The binder covers a surface of RNA 2',3'-cyclic phosphodiesterase from Methylococcaceae where strands bearing aromatic and polar side chains meet loops rich in arginine. The starting design is a helical minibinder of 66 residues.

Target sequence: MPDTSRLFFALWPDDETRQALARLSQSITAKGFKWVQPHNLHVTLVFLGAVNTDTELLIKQSVADITAQPFSLTFDSLSYWNRPRILCLTSRQPVPNPAAMLVSALEATVADCGLHTDTRPYIPHITLARHARYLPDVKIEPIVWRAEAFCLVESCSEPDGVCYKVRQQWPFIKPTVNPDQ

Starting binder: DEEDEILDAILHDLDGDEFLRMVSRFSGLDVEQINALSDEEWDALMRRFRRAEFGPNADEKLLALQ

All structures and binding effects described here are predicted by computation, not measured in a laboratory. Each candidate is made from, and compared with, the reference, meaning the best design so far.

## Candidate 1: position 15

Q: The binder's Asp15, in helix 1, hydrogen-bonds to target Tyr164. Does tyrosine in place of Asp15 make the predicted association less stable?

A: No, computed stability is about the same, and the reference stays. The tyrosine rests against target Arg6 and the binder shifts, gaining contact with target Pro84 while losing some with Arg85. These changes may cancel out.

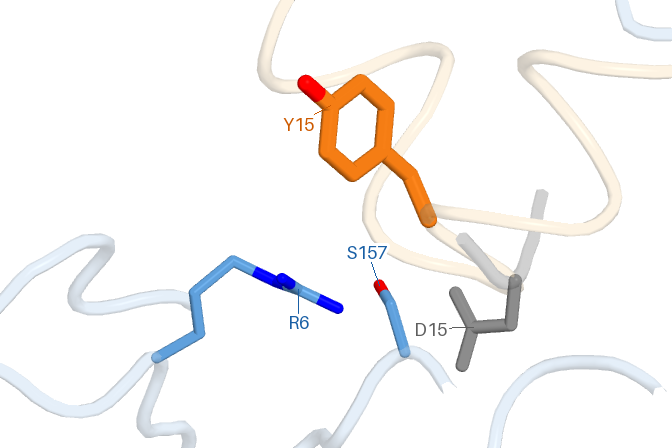
Tyrosine (orange) in place of binder Asp15 (gray), with target Arg6 and Ser157 in blue and the old binder laid onto the new pose. Throughout, dashed lines are the polar contacts of just the one model drawn; the description keeps to bonds found in a majority of the models.

## Candidate 2: position 9

Q: Binder Ala9, in helix 1, has no steady contact with the target. Does glutamate in place of Ala9 leave predicted binding intact?

A: No, it is expected to impair binding, so alanine stays. The candidate cannot be placed reliably on the target, and contacts do not explain the loss.

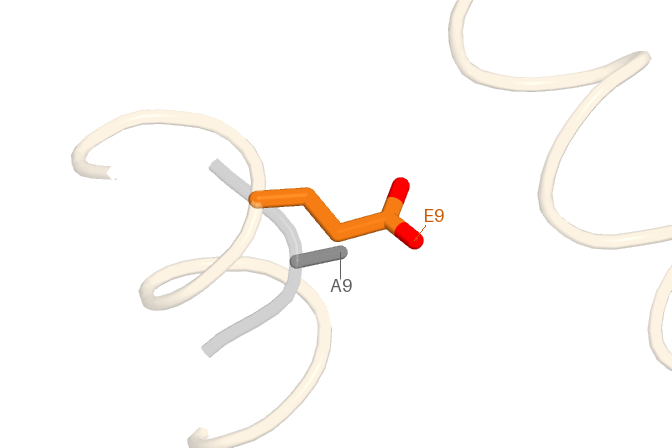
Glutamate in place of binder Ala9, with no target residue near enough to draw.

## Candidate 3: positions 12 and 21

Q: Binder His12, in helix 1, hydrogen-bonds to the backbone of target Pro159. Binder Arg21, in helix 2, lies against target Phe47 and forms a salt bridge with Asp118. With glutamine in place of His12 and tyrosine in place of Arg21, is the candidate a poorer predicted binder than the reference?

A: No, it is predicted to bind better and becomes the reference. Gln12 has no steady partner, while Tyr21 sits against target Thr44 and Phe47. An uncharged ring may suit this patch, but the comparison cannot separate the two substitutions.

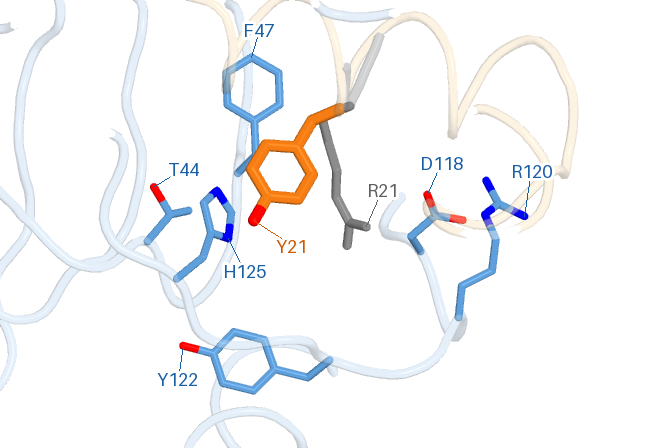
Tyrosine in place of binder Arg21, with target residues including Thr44, Phe47 and Asp118.

## Candidate 4: position 29

Q: The backbone of binder Leu29, in a loop, hydrogen-bonds to target Arg120. Does methionine in place of Leu29 make the modelled complex less stable?

A: No, predicted stability hardly changes, and leucine is kept. Methionine only grazes target Arg120, which suggests that this exchange of nonpolar side chains matters little to the interface.

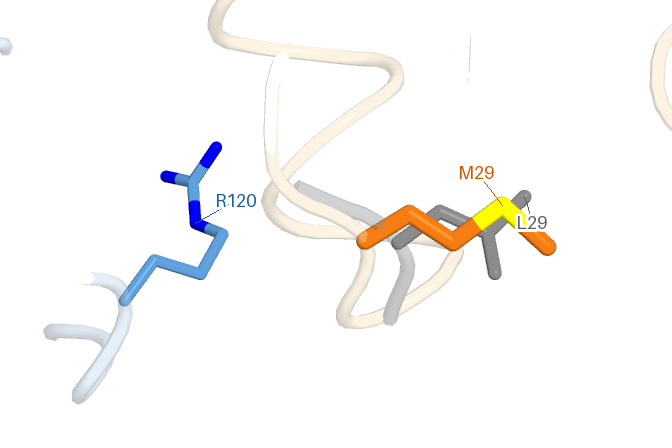
Methionine in place of binder Leu29, with target Arg120.

## Candidate 5: positions 14 and 35

Q: Binder Leu14, in helix 1, touches target Arg6, and binder Asn35, in helix 3, touches target Trp81. Do glutamine in place of Leu14 and tyrosine in place of Asn35 leave computed binding intact?

A: No, predicted binding is severely impaired, and both are dropped. No dependable bound arrangement emerges. Lost nonpolar packing or crowding by the new ring could be responsible.

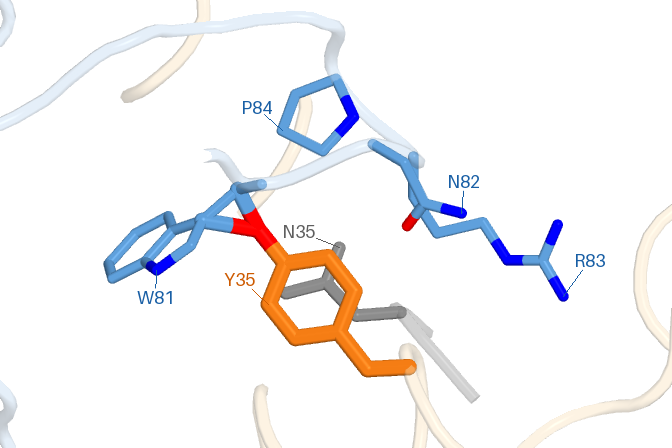
Tyrosine in place of binder Asn35, with target Trp81, Asn82, Arg83 and Pro84.

## Candidate 6: positions 21 and 42

Q: Binder Tyr21 meets target Thr44 and Phe47, while binder Trp42, in helix 4, lies against target Arg83. Do serine in place of Tyr21 and tyrosine in place of Trp42 give a poorer predicted binder than the reference?

A: Yes, a far poorer one by prediction, so neither is kept. Its position on the target is uncertain. Both side chains shrink and probably give up packing surface, though their separate effects are unknown.

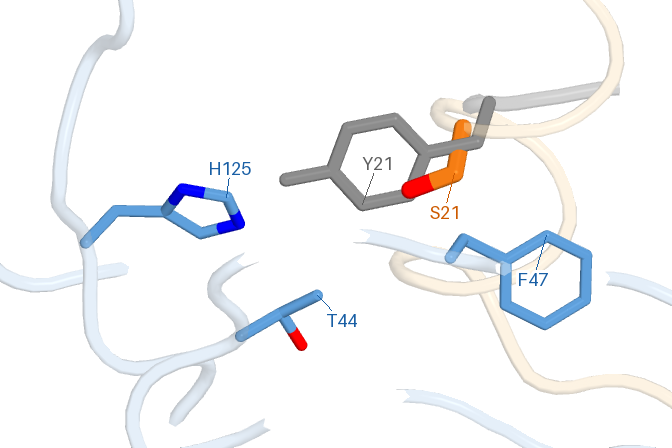
Serine in place of binder Tyr21, with target Thr44, Phe47 and His125.

## Candidate 7: position 19

Q: Binder Phe19, in helix 2, rests on target Pro84. Does isoleucine in place of Phe19 make the predicted association less stable?

A: Yes, the computed association is much less stable, and phenylalanine stays. Isoleucine only brushes target Pro84 and Arg130, the binder shifts, and its Leu20 loses target Trp81. Aromatic faces stack well on proline, which a branched side chain probably cannot imitate.

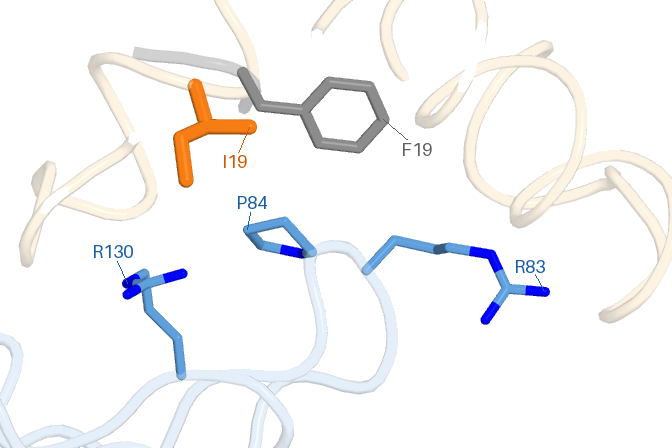
Isoleucine in place of binder Phe19, with target Arg83, Pro84 and Arg130.

## Candidate 8: position 65

Q: Binder Leu65, in helix 5, makes no consistent target contact. Does tyrosine in place of Leu65 leave modelled binding intact?

A: Yes, predicted binding is essentially untouched, and the reference stands. Tyrosine finds no steady partner either, so the position likely lies outside the interface. Elsewhere, binder Asp15 stops packing against target Tyr164.

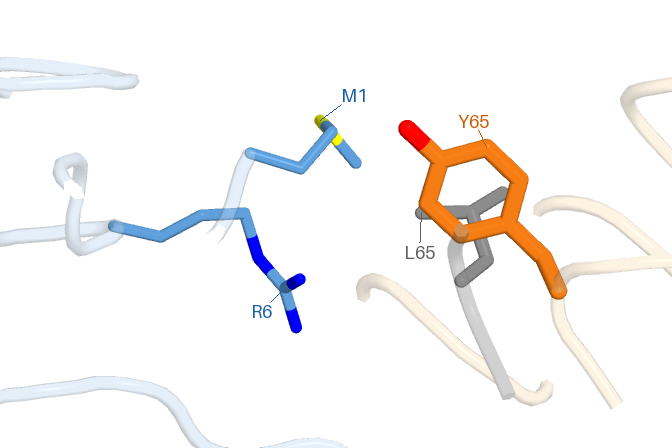
Tyrosine in place of binder Leu65, with target Met1 and Arg6 and the old binder overlaid on the new pose.

## Candidate 9: positions 18 and 29

Q: Binder Glu18, in helix 2, forms a salt bridge with target Arg6, touches Phe47 and hydrogen-bonds to Ser155. The backbone of binder Leu29 bonds to target Arg120. With lysine in place of Glu18 and phenylalanine in place of Leu29, is the candidate a poorer predicted binder?

A: Yes, it is expected to bind far more poorly and is set aside. Lysine keeps only the contact with target Phe47, and Phe29 has no steady partner. Reversing the charge near target Arg6 is a plausible cause, but the phenylalanine may contribute.

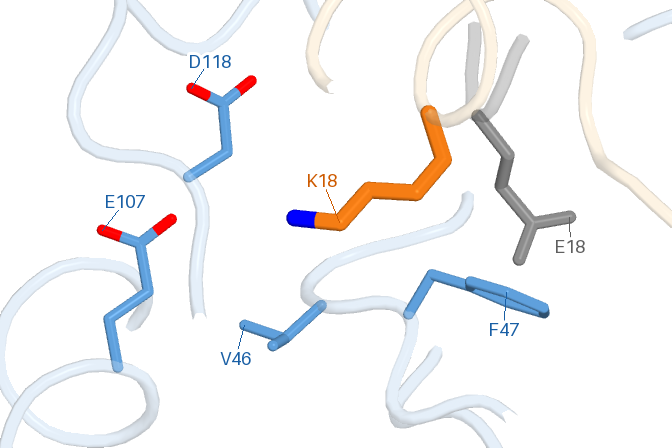
Lysine in place of binder Glu18, with target Val46, Phe47, Glu107 and Asp118 and the old binder overlaid on the new pose.

## Candidate 10: position 28

Q: Binder Gly28, in a loop, makes only glancing contact with target Arg120. Does glutamate in place of Gly28 make the computed association less stable?

A: No, it is predicted to become more stable, and this candidate is now the reference. Glutamate also just grazes target Arg120. Elsewhere, binder Asp8 gains a salt bridge to target Arg133 and binder Leu11 meets target Arg85, while some contacts with target Phe47 and Tyr164 go. Added negative charge may suit this arginine-rich surface, though no direct contact explains the gain.

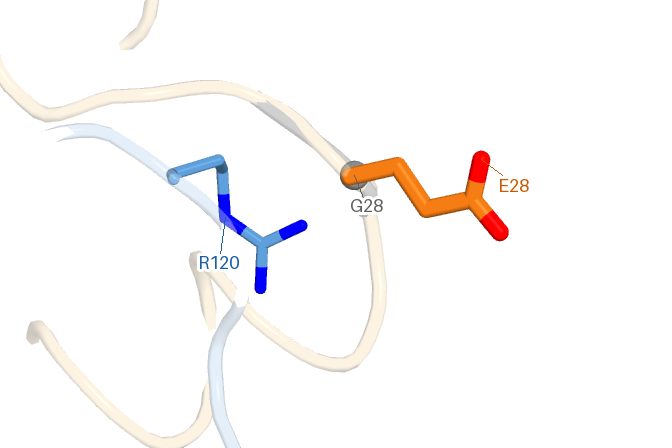
Glutamate in place of binder Gly28, with target Arg120.

## Candidate 11: position 21

Q: Binder Tyr21 lies against target Phe47. Does arginine in place of Tyr21, restoring the starting residue, leave predicted binding intact?

A: No, it greatly impairs computed binding, so tyrosine stays. Arginine leaves target Phe47 for Asp118 and Arg120, bringing like charges together. Repulsion and lost ring packing are the likely costs, and this lone substitution supports a role for tyrosine in candidate 3.

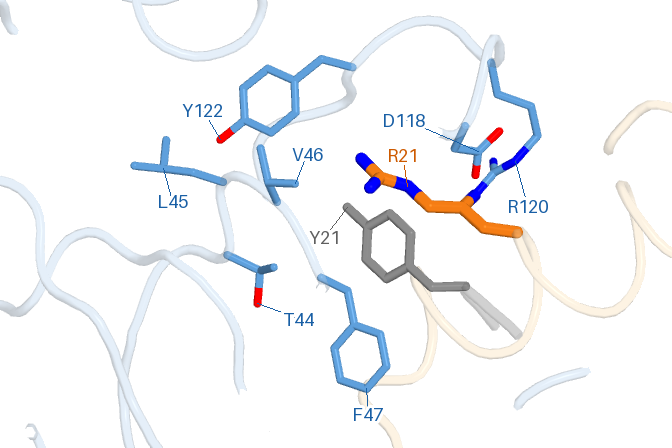
Arginine in place of binder Tyr21, with target residues including Phe47, Asp118 and Arg120.

## Candidate 12: positions 20 and 28

Q: Binder Leu20, in helix 2, nestles against target Trp81 and Pro84, and binder Glu28 skims target Arg120. Do isoleucine in place of Leu20 and glycine in place of Glu28 give a poorer modelled binder than the reference?

A: Yes, it is predicted to be poorer, and neither is carried forward. Isoleucine reaches target Pro84 but not Trp81, and glycine has no steady contact. Undoing the gain at position 28 could suffice as an explanation, so isoleucine's share is unclear.

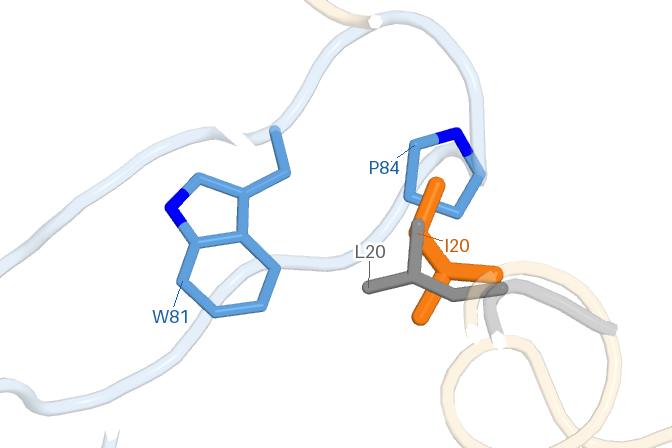
Isoleucine in place of binder Leu20, with target Trp81 and Pro84.

## Candidate 13: position 34

Q: Binder Ile34, in helix 3, leans on target Arg83. Does tyrosine in place of Ile34 make the predicted association less stable?

A: Yes, computed stability falls sharply, and isoleucine stays. There is no trustworthy bound structure to inspect, but the ring may be too bulky beside this target loop.

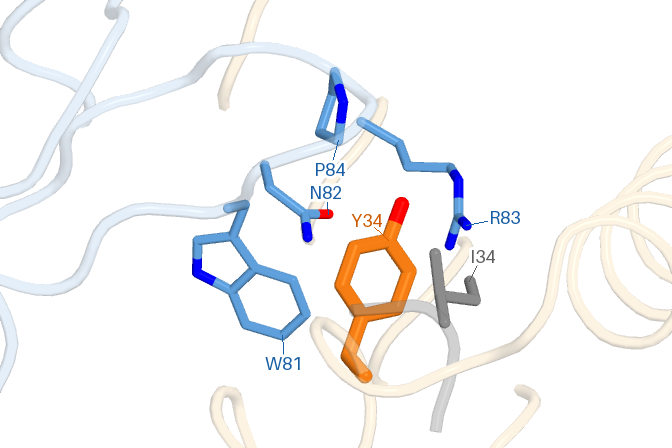
Tyrosine in place of binder Ile34, with target Trp81, Asn82, Arg83 and Pro84.

## Candidate 14: position 34 again

Q: Binder Ile34 still contacts target Arg83 in the reference. Does phenylalanine in place of Ile34 leave modelled binding intact?

A: No, predicted binding suffers badly, and the reference holds. The ring touches target Trp81, Arg83 and Pro84, but the binder shifts and its Asp8 loses salt bridges to target Arg85 and Arg133. Both aromatic substitutions fare poorly, pointing to ring bulk more than to tyrosine's hydroxyl.

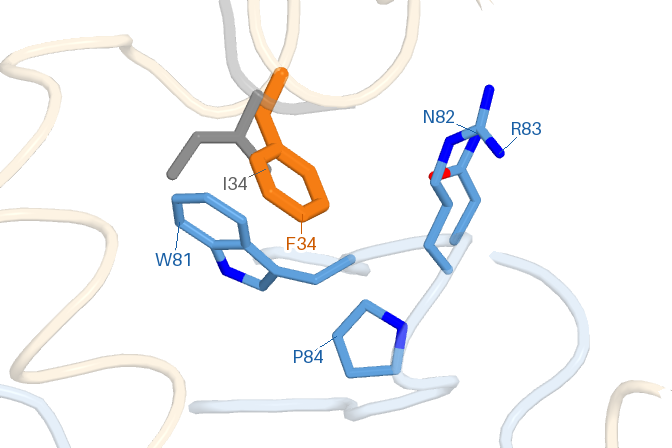
Phenylalanine in place of binder Ile34, with target Trp81, Asn82, Arg83 and Pro84 and the old binder overlaid on the new pose.

## Candidate 15: position 15

Q: Binder Asp15 now touches target Arg130 and Val162 and hydrogen-bonds to Tyr164. With tyrosine in place of Asp15, is the candidate a poorer predicted binder than the present reference?

A: No, it is predicted to be a far better binder and becomes the reference. Tyrosine again lies against target Arg6, where an aromatic ring can favorably meet a positive charge. Binder Glu5 engages target Arg85 and Arg133 as other helix 1 contacts with them lapse, and binder Gln12 bonds to the backbone of target Pro84. The same substitution is neutral in candidate 1, so its benefit appears to depend on one or more of the substitutions kept since.

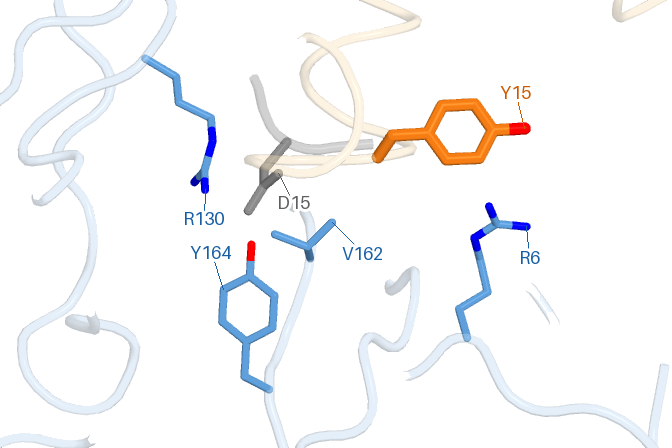
Tyrosine in place of binder Asp15, with target Arg6, Arg130, Val162 and Tyr164.

## Candidate 16: position 12

Q: Binder Gln12 hydrogen-bonds to the target backbone at Pro84, Arg85 and His131, and touches Arg130. Does methionine in place of Gln12 make the computed association less stable?

A: No, predicted stability is about the same, and glutamine stays. Methionine settles against target Pro84 and Arg85, while binder Glu5 loses its arginine partners. Nonpolar packing may make up for the lost polar contacts.

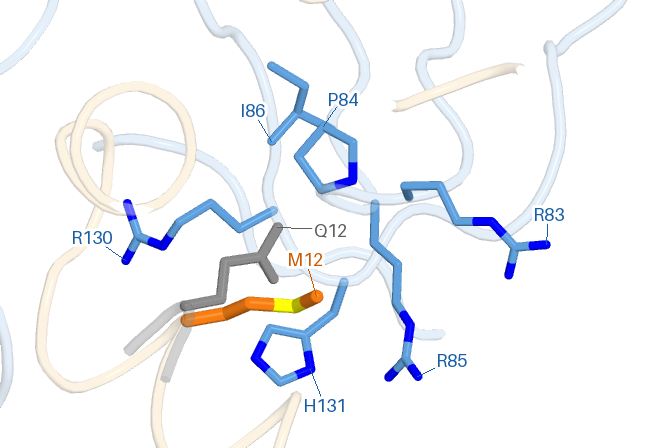
Methionine in place of binder Gln12, with target residues including Pro84, Arg85, Arg130 and His131.

## The resulting design

Candidate 15 is the best overall and is predicted to bind far better than the start, with a confidently modelled interface. It carries glutamine in place of His12, tyrosine in place of Asp15, tyrosine in place of Arg21 and glutamate in place of Gly28.

Final binder: DEEDEILDAILQDLYGDEFLYMVSRFSELDVEQINALSDEEWDALMRRFRRAEFGPNADEKLLALQ

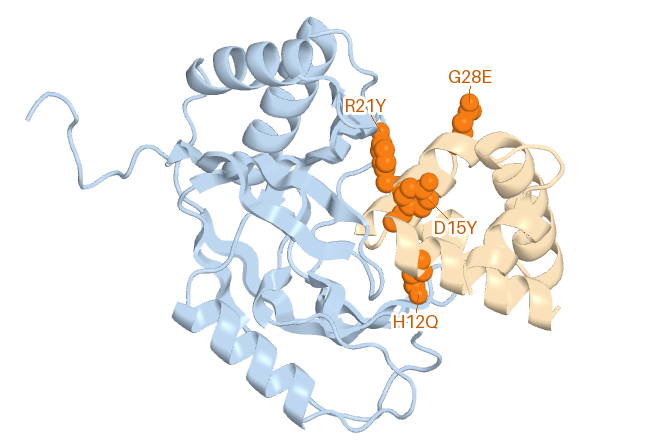
The final complex, with the target pale blue, the binder pale orange and side chains that differ from the start as orange spheres.

## What this target wants

The predictions favor aromatic binder residues in helices 1 and 2: Phe19 on target Pro84, Tyr21 on target Phe47 and, alongside the other retained substitutions, Tyr15 on target Arg6. They also favor isoleucine at binder position 34, beside target Arg83, and glutamate at position 28.

Acidic binder residues 5, 13, 17, 18 and 39 pair in the model with target Arg133, Lys34, Arg130, Arg6 and Arg83, respectively. Binder Leu14, Glu18, Leu20, Asn35 and Trp42 seem worth preserving, although each is changed only as part of a pair. The binder tolerates methionine at 12 or 29 and tyrosine at 65.

The predictions argue against isoleucine at binder position 19, arginine at 21, aromatic rings at 34 and, less certainly, lysine at 18. They also discourage adding negative charge indiscriminately, since glutamate helps at position 28 but hurts at position 9.